Antibody variants against a RelE/ParE family toxin

The target is a bacterial type II toxin-antitoxin system RelE/ParE family toxin: MEIRRYTTASGRCPVDEYLDRLQKEERAEVIAVLESLSREGLKTPLVSMRHIDGKLWELRISRTRIFYVVVFGNAMVLLHAYKKQGQKAPHGKIRTALQRMADALT

The starting antibody Fv, numbered sequentially along each chain: VH: EVQLVQSGAEVKKPGSSVKVSCKASGYTSSIAVDSWVRQAPGQGLEWMGEIIPNFDSSYYAQKFQGRVTITADESTSTAYMELSSLRSEDTAVYYCARLDFSAVSLTYWGQGTLVTVSS VL: NFMLTQPHSVSESPGKTVTISCTRSSGNIGDYSVQWYQQRPGSAPTTVIYRNKHRPSGVPDRFSGSIDSSSNSASLTISGLKTEDEADYYCQSSDDDSSVVVFGGGTKLTVL

Predicted structure:
């Protein structure tokens, strides 16, 4: 599974910015899960996934949530990340992920 | 193509509430994002808030927080905007608009509903 | 939170070119999509530019959009100006989470 990250028109990578803000131990856990996902695909036991709508999905890694879309068969584009506090995903996070998915699919 | 048809014009007294409906027809997606935008006479467009029914998620502009409630009934493909504690400055045309995710724009608009608040 | 600032009005003669500016108060203009809407009197807005520079089907190619990171602004340019272009024009953008939809104040275009 190829893992790609969404990049804004200005060249920012929001998922990488999120990961850079995590504490070392939490960041290492998320990266390890993403590496396992890259090697073993969507069947790795290390990750929980939730269907959101159409092609939009969410990775669940501890308290980290990462919206993604699968493109061109087996490439996964990471769209937006946030830390969940036991509540529903914030409206703005959902809205941003939906807009980035539309951009990534064109 | 999506078509949005809104309820008719209303005349209201200060302190009352108004509830405007917006019925969608045509090709509808499994997810809708329905925004409400108002325009006072001679003024610009002002976003009030929106709903994403599939996530049970609504969000309101800070100016309207506490006065606006946006809901949806998926069985009838209808969204609603209710504005309470009406004042004369709430006199405006109220639009519903649906997001087209491929364009990242409010592509589909209702015809508008004039709400007049007068004493 | 951020604002989009537009001139209140612009005017130009038929056949000429007009540019309407839209300046973002905070955050980078290039990090979020900019849309442009046209509104004629008594009608709902219609999209003329989306995602900074793209035209919907049916919008003439004399309408164009651009962004400029150095001035933190977007521009709508209308060339070969026609009397039917006389309308109000609004830019719109967002940020990641807190300002889901923000409109500029609007610009009245007069074609003299």
């Amino acid at each position: 599974m190829e893992i790609r990250r969404y990049t804004t028109a200005s060249g920012r990578c929001p998922v990488d910015e999120y990961l850079d803000r995590l504490q070392k131990e939490e960041r290492a856990e998320v990266i390890a899960v993403l590496e396992s996902l890259s090697r073993e695909g969507l069947k790795t036991p290390l990750v929980s996934m939730r269907h959101i709508d159409g092609k939009l999905w969410e990775l669940r890694i501890s308290r980290t949530r990462i919206f993604y879309v699968v493109v061109f068969g087996n490439a996964m584009v990471l769209l937006h990340a946030y830390k969940k506090q036991g509540q529903k995903a914030p409206h703005g996070k959902i809205r941003t992920a939906l807009q980035r998915m539309a951009d990534a699919l064109t | 193509e999506v078509q949005l048809v809104q309820s008719g014009a209303e005349v209201k007294k200060p302190g009352s509430s108004v509830k405007v409906s917006c019925k969608a027809s045509g090709y509808t997606s499994s997810i809708a994002v329905d925004s409400w935008v108002r325009q006072a006479p001679g003024q610009g467009l002002e976003w009030m808030g929106e709903i994403i029914p599939n996530f049970d998620s609504s969000y309101y502009a800070q100016k309207f927080q506490g006065r606006v409630t946006i809901t949806a009934d998926e069985s009838t493909s209808t969204a609603y905007m209710e504005l309470s504690s009406l004042r004369s400055e709430d006199t405006a045309v109220y639009y519903c608009a649906r997001l087209d995710f491929s364009a990242v724009s409010l592509t589909y608009w209702g015809q508008g509903t004039l709400v007049t608040v007068s004493s | 939170n951020f604002m989009l600032t537009q001139p209140h009005s612009v005017s130009e003669s038929p056949g000429k070119t007009v540019t309407i500016s839209c300046t973002r108060s905070s955050g980078n203009i290039g990090d979020y999509s900019v849309q442009w809407y046209q509104q004629r009197p008594g009608s709902a807005p219609t999209t003329v530019i989306y995602r900074n520079k793209h035209r919907p089907s049916g919008v003439p190619d004399r309408f164009s959009g651009s962004i400029d990171s150095s001035s933190n602004s977007a521009s709508l340019t209308i060339s070969g100006l026609k009397t039917e272009d006389e309308a109000d024009y609004y830019c719109q953008s967002s940020d990641d989470d807190s300002s889901v939809v923000v409109f500029g104040g609007g610009t009245k275009l007069t074609v003299l």

All structures, and all verdicts on whether binding rises, falls or holds, are computed rather than measured.

Q: How does a variant with VH Leu99 to Gln, VL Asp31 to Lys and VL Val100 to Tyr fare against the starting design?

A: It is predicted to fare about equally, so the start remains the current lead. VH Gln99 hydrogen-bonds to target Arg95 where leucine rested against it, and VL Tyr100 adds contact with target Gly92. However, VL Lys31 gives up hydrogen bonds to target Thr8 and Ser10 and puts a like charge beside Arg12, formerly a salt-bridge partner. The pose shifts, and gains may offset losses.

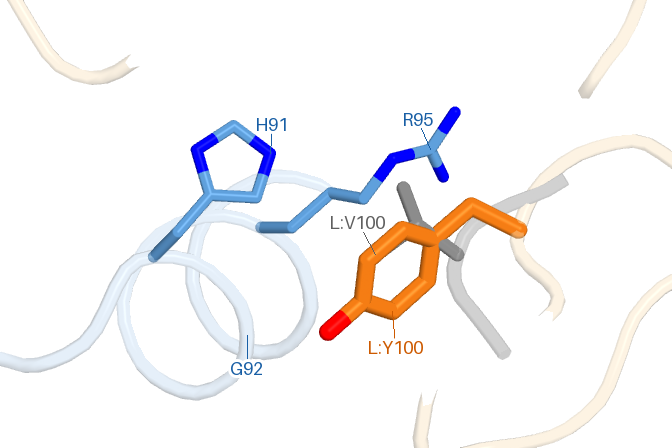
VL Val100 to Tyr, old side chain gray and new orange, with target His91, Gly92 and Arg95 in blue. Only one of the repeated predictions is pictured each time, with dashes for its possible hydrogen bonds; the text goes by what most predictions agree on, which may be fewer bonds.

Q: Do VH Phe55 to Leu, VH Tyr59 to Asn and VL Asp96 to Gly strengthen binding?

A: No, predicted binding stays about the same, and none is kept. VH Leu55 still lies against target Ile52 and Ile94, and VH Asn59 against target His91, so smaller side chains may suffice. VL Gly96 makes a backbone hydrogen bond to target Thr96, while bonds to target Asp53 and Lys88 disappear elsewhere.

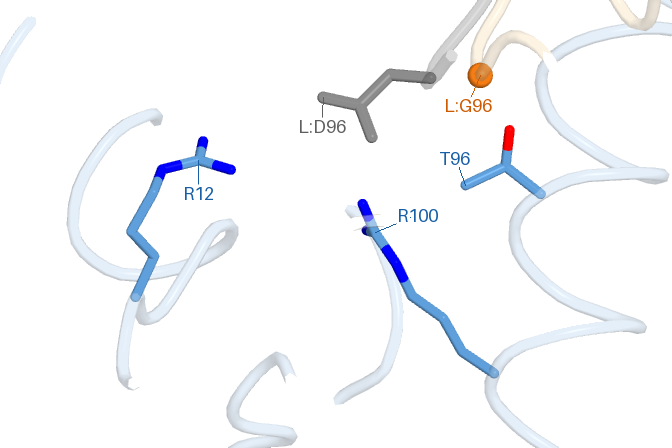
VL Asp96 to Gly, with target Arg12, Thr96 and Arg100.

Q: Good or bad for binding: VH Glu50 to Leu, VH Tyr59 to Phe and VL Tyr32 to Phe?

A: Very bad, by prediction, and the complex cannot be modelled reliably. Leucine cannot reproduce the VH Glu50 salt bridge to target Arg95 or its hydrogen bond to His91. That is a plausible cause, though this step does not separate it from removing the tyrosine hydroxyls.

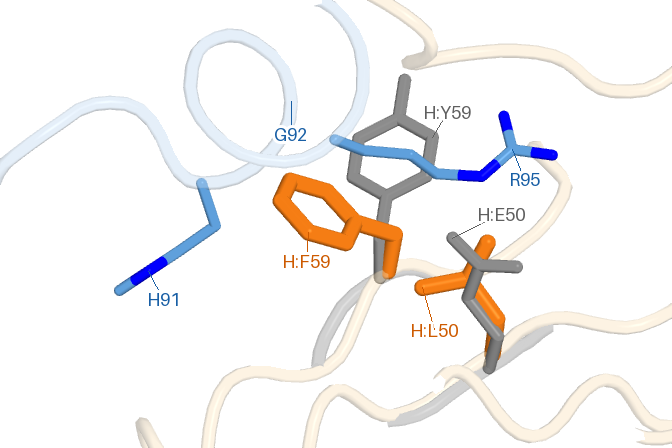
VH Glu50 to Leu and Tyr59 to Phe, with target His91, Gly92 and Arg95.

Q: Would VH Ser57 to Lys, VL Asp31 to Ser and VL Tyr32 to Leu be considered affinity-maturing?

A: No, predicted affinity erodes sharply, and the antibody's placement becomes uncertain. In the current lead, VH Ser57 hydrogen-bonds to target His91 and VL Asp31 pairs with target Arg12. Adding a long cation and removing an acid may suit this basic surface poorly, but no mutation can be singled out.

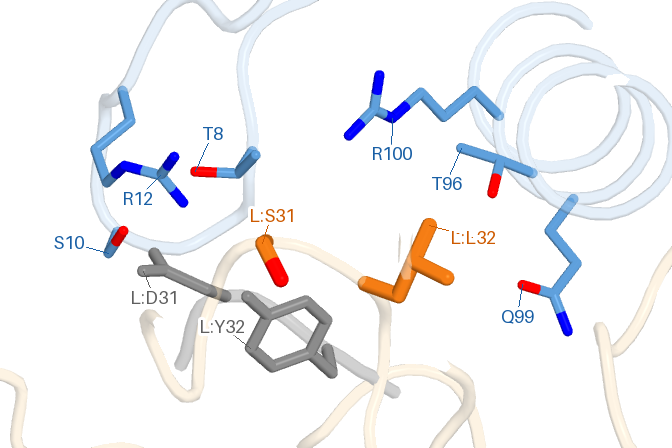
VL Asp31 to Ser and Tyr32 to Leu, with target Thr8, Ser10, Arg12 and Thr96.

Q: Does VH Val33 to Ala weaken binding?

A: No, it strengthens predicted binding, and this variant becomes the current lead. Valine only grazes target Arg95, and alanine makes no lasting contact, but VH Ile52 now settles against that arginine. Trimming the side chain may make room for this, although hydrogen bonds to target Thr8, Asp53 and Thr106 are lost.

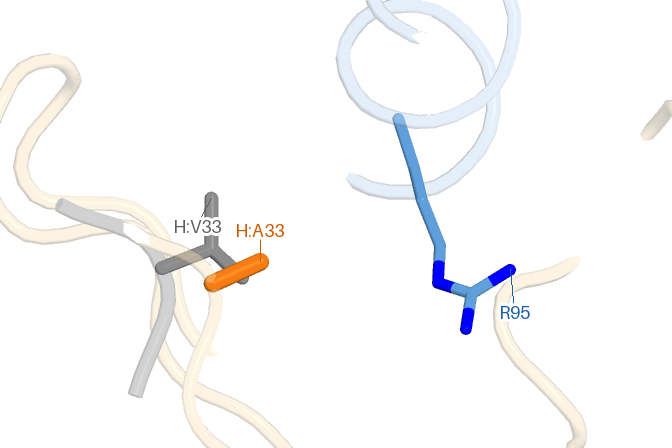
VH Val33 to Ala, with target Arg95.

Q: How does VH Leu99 to Glu fare compared with the current lead?

A: It is predicted to fare worse and is set aside. Leucine scarcely reaches target Arg95, whereas glutamate forms a salt bridge with it. Yet VH Glu50 and Ile52 stop packing against that arginine, so the new charge pair may cost more than it brings.

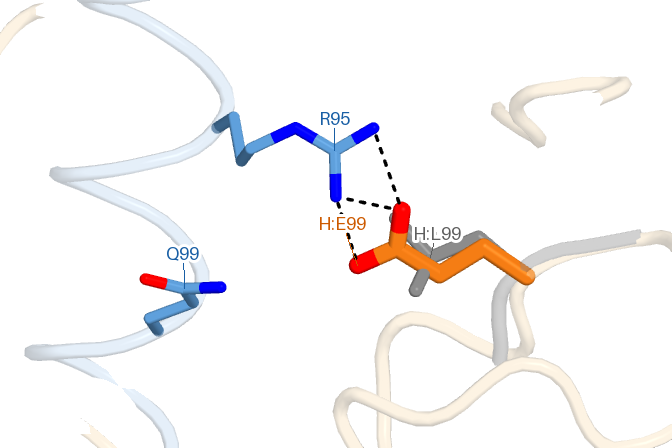
VH Leu99 to Glu, with target Arg95 and Gln99 and the old binder overlaid on the new pose.

Q: Does VH Phe101 to Val strengthen binding?

A: No, computed binding stays about the same, and phenylalanine remains. Its ring rests on target Leu98 and Gln99, while valine only brushes Leu98, Met101 and Ala102. Hydrogen bonds regained by VL to target Thr8 and Thr106 may compensate.

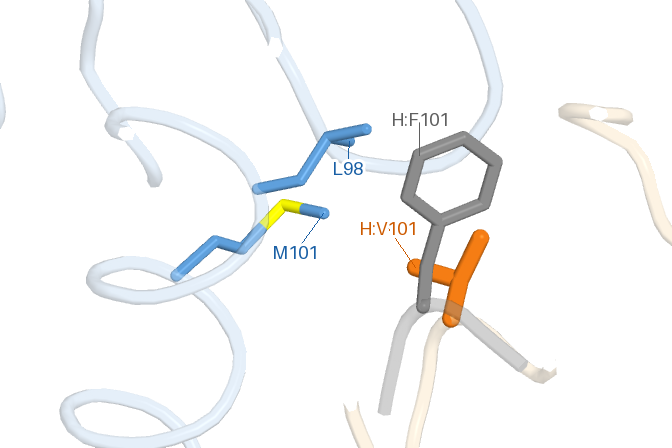
VH Phe101 to Val, with target Leu98 and Met101 and the old binder overlaid on the new pose.

Q: Good or bad for binding: VH Ile52 to Tyr, VH Leu99 to Thr and VL Asp96 to His?

A: Bad, by a large predicted margin. VH Tyr52 extends its contacts to target Ile94 and Leu98, and VH Thr99 hardly meets the target. VL His96 forfeits salt bridges to target Arg12 and Arg100, and VL Asp97 loses its bridge to target Lys93. Lost charge pairing may outweigh the extra packing.

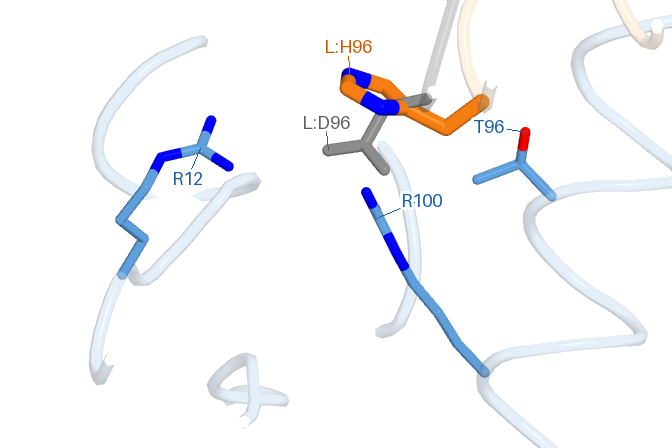
VL Asp96 to His, with target Arg12, Thr96 and Arg100.

Q: Would VH Ser102 to Asn be considered affinity-maturing?

A: No, predicted affinity stays flat, and serine stays. The longer amide hydrogen-bonds to the backbone of target Ala102, which serine only skims. That bond may merely repay the cost of shedding water.

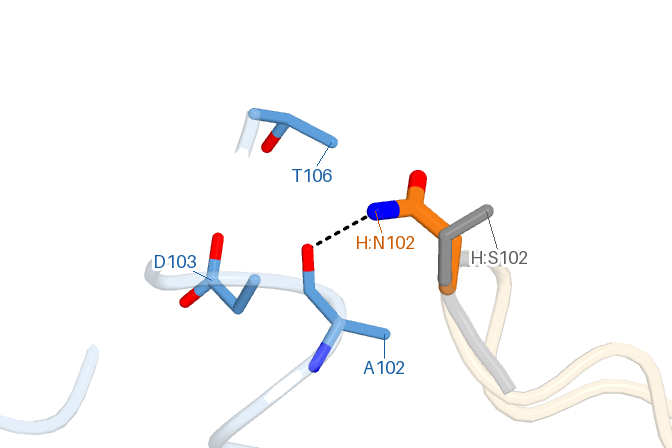
VH Ser102 to Asn, with target Ala102, Asp103 and Thr106.

Q: Does VH Asn54 to Tyr weaken binding?

A: Yes, it is predicted to. Tyrosine keeps the hydrogen bond to target Asp53 and adds packing there, while VH Asp56 gains a salt bridge to target Lys88. These contacts do not explain the decline.

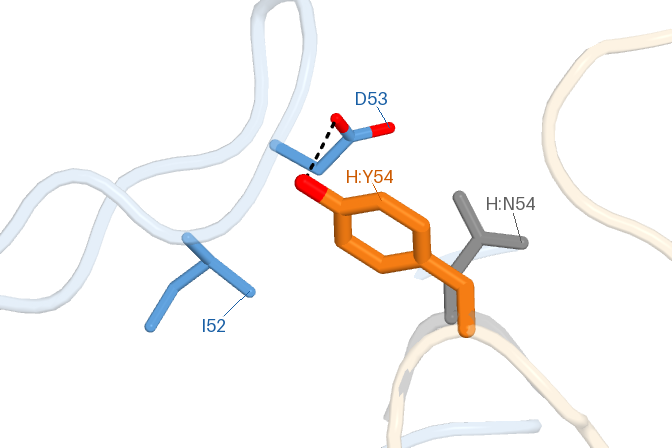
VH Asn54 to Tyr, with target Ile52 and Asp53.

Q: How does VH Ser58 to Leu compare with the current lead?

A: It fares about equally in the model and is not adopted. Either side chain is marginal to target His91, which may explain the tolerance, though neighbouring VH Ser57 loses its backbone hydrogen bond to that histidine.

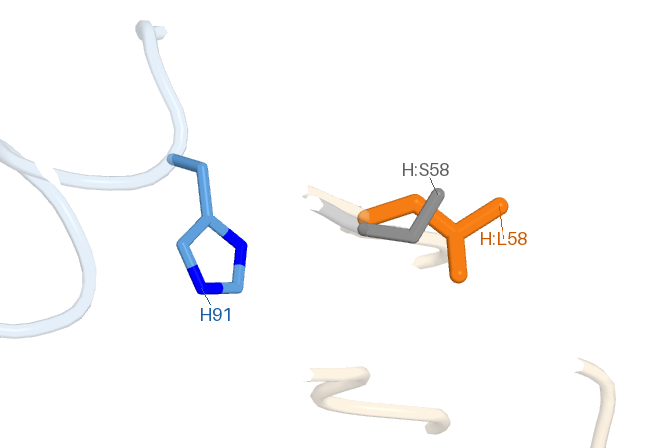
VH Ser58 to Leu, with target His91.

Q: Do VH Glu50 to Asp, VH Val104 to Ile and VL Asp31 to Asn strengthen binding?

A: No, predicted binding gets weaker. VH Asp50 keeps the polar links to target His91 and Arg95 but loses the packing. VH Ile104 still meets target Gln99, and VL Asn31 hydrogen-bonds to target Thr8 and Ser10 but offers Arg12 no charge. The shorter reach or the missing charge could be responsible.

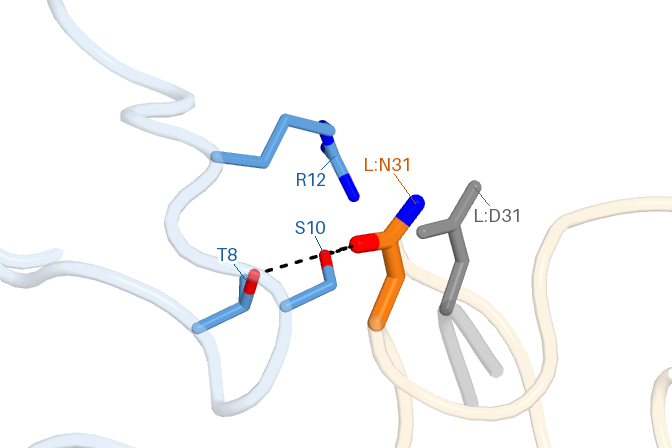
VL Asp31 to Asn, with target Thr8, Ser10 and Arg12.

Q: Good or bad for binding: VH Ser57 to Tyr?

A: Bad, with a steep predicted drop and no dependable binding geometry. Serine fits against target His91, hydrogen-bonding through both backbone and side chain. An aromatic ring probably cannot fit in that space.

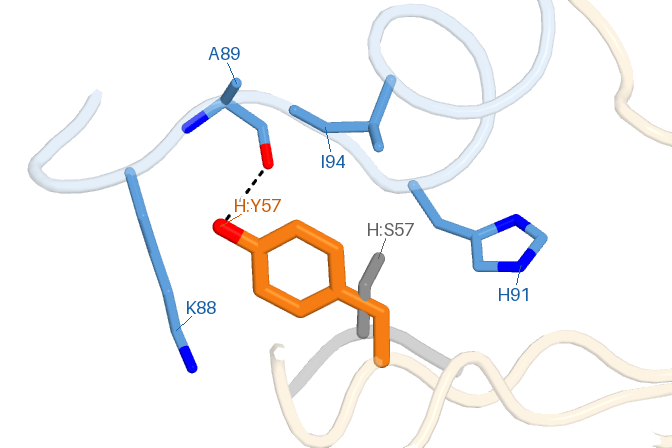
VH Ser57 to Tyr, with target Lys88, Ala89, His91 and Ile94.

Q: Would VL Ser94 to Ala count as affinity-maturing?

A: No, modelled affinity stays flat, and the current lead stands. Both residues lie at the fringe of target Arg95, so the hydroxyl seems dispensable. A new salt bridge from VH Asp56 to target Lys88 brings no evident benefit.

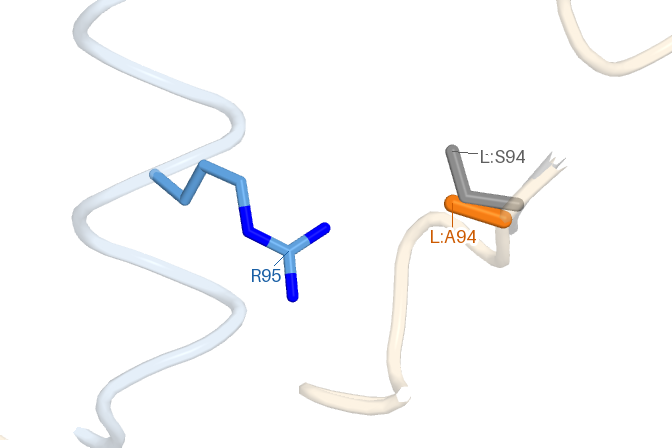
VL Ser94 to Ala, with target Arg95.

Q: Does VL Ser98 to Asp weaken binding?

A: No, predicted binding looks unaffected, and the mutation is not kept. Serine grazes target Gly92, while aspartate finds no stable partner. Extra negative charge apparently does little here without a base to pair with.

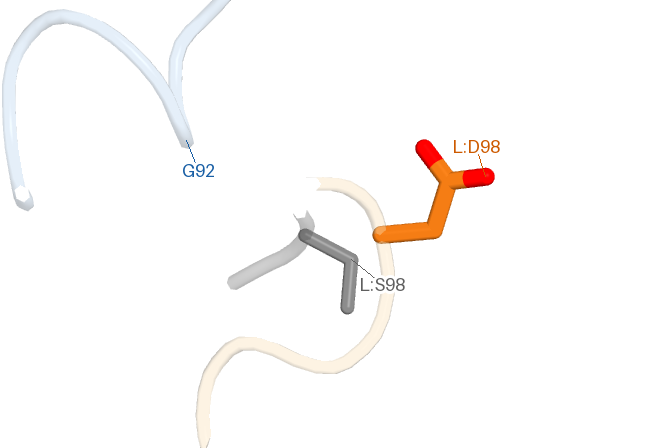
VL Ser98 to Asp, with target Gly92.

Q: How does VH Phe101 to Tyr fare against the current lead?

A: It is predicted to fare worse. Both rings lie against target Leu98 and Gln99, so the contacts give no clear reason. Since valine is tolerated, the site may prefer a nonpolar side chain to one bearing a hydroxyl.

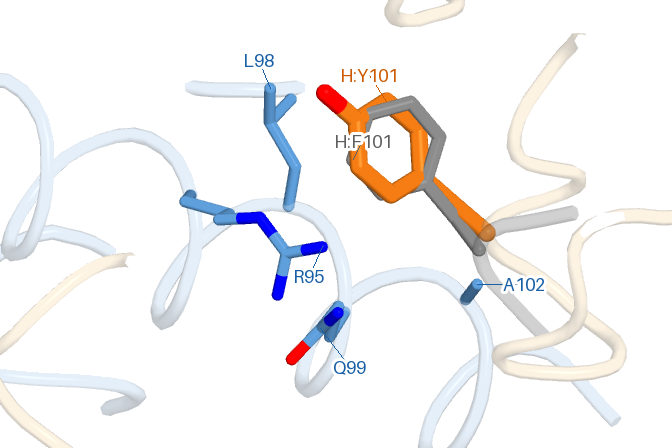
VH Phe101 to Tyr, with target Arg95, Leu98, Gln99 and Ala102.

Q: Do VH Asn54 to Ser, VH Leu99 to Glu and VL Asp97 to Leu strengthen binding?

A: Yes, they strengthen predicted binding, and all are kept. VH Glu99 bridges to target Arg95 and also hydrogen-bonds to target Gln99, both of which leucine hardly reaches. VH Ser54 gives up the hydrogen bond to target Asp53, and VL Leu97 the salt bridge to target Lys93. Elsewhere, VL Gly30 gains a hydrogen bond to target Ala9, and VL Asp31 to target Thr8 and Arg100. Since VH Glu99 alone fares worse, the gain appears to need one or both accompanying mutations.

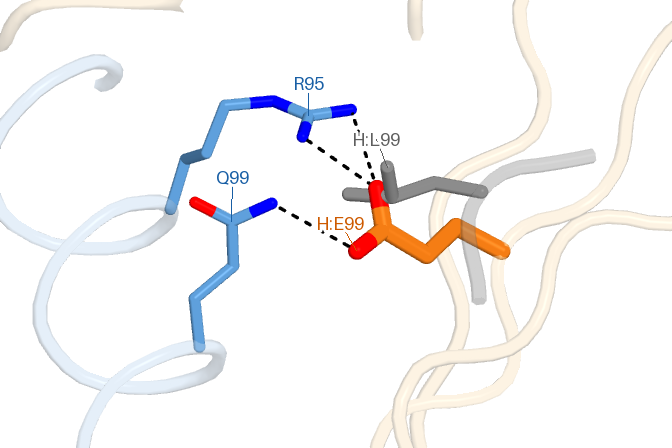
VH Leu99 to Glu, with target Arg95 and Gln99.

The best design carries VH Val33 to Ala, Asn54 to Ser and Leu99 to Glu, plus VL Asp97 to Leu, and is predicted to bind far better than the start: VH: EVQLVQSGAEVKKPGSSVKVSCKASGYTSSIAADSWVRQAPGQGLEWMGEIIPSFDSSYYAQKFQGRVTITADESTSTAYMELSSLRSEDTAVYYCAREDFSAVSLTYWGQGTLVTVSS VL: NFMLTQPHSVSESPGKTVTISCTRSSGNIGDYSVQWYQQRPGSAPTTVIYRNKHRPSGVPDRFSGSIDSSSNSASLTISGLKTEDEADYYCQSSDDLSSVVVFGGGTKLTVL

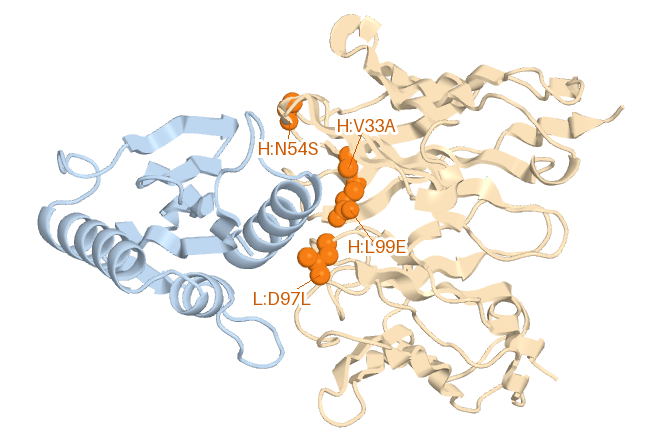
The final complex, target pale blue and binder pale orange, with side chains changed from the start as orange spheres.

The predictions favor a binder built around target His91 and Arg95, with a long acid at VH 50, a small hydrogen-bonding serine at VH 57 and a small side chain at VH 33. Nonpolar VH Ile52, Phe55 and Phe101 cover target Leu98 and its surroundings. VL Asp31 and Asp96 supply acids for target Arg12 and Lys93, while VL Arg51 pairs with target Asp103. Glutamate at VH 99 is favored only in combination.

They argue against tyrosine at VH 54, VH 101 and especially VH 57. Less certainly, because those mutations come in groups, they also disfavor shortening or removing the acid at VH 50 and placing histidine at VL 96.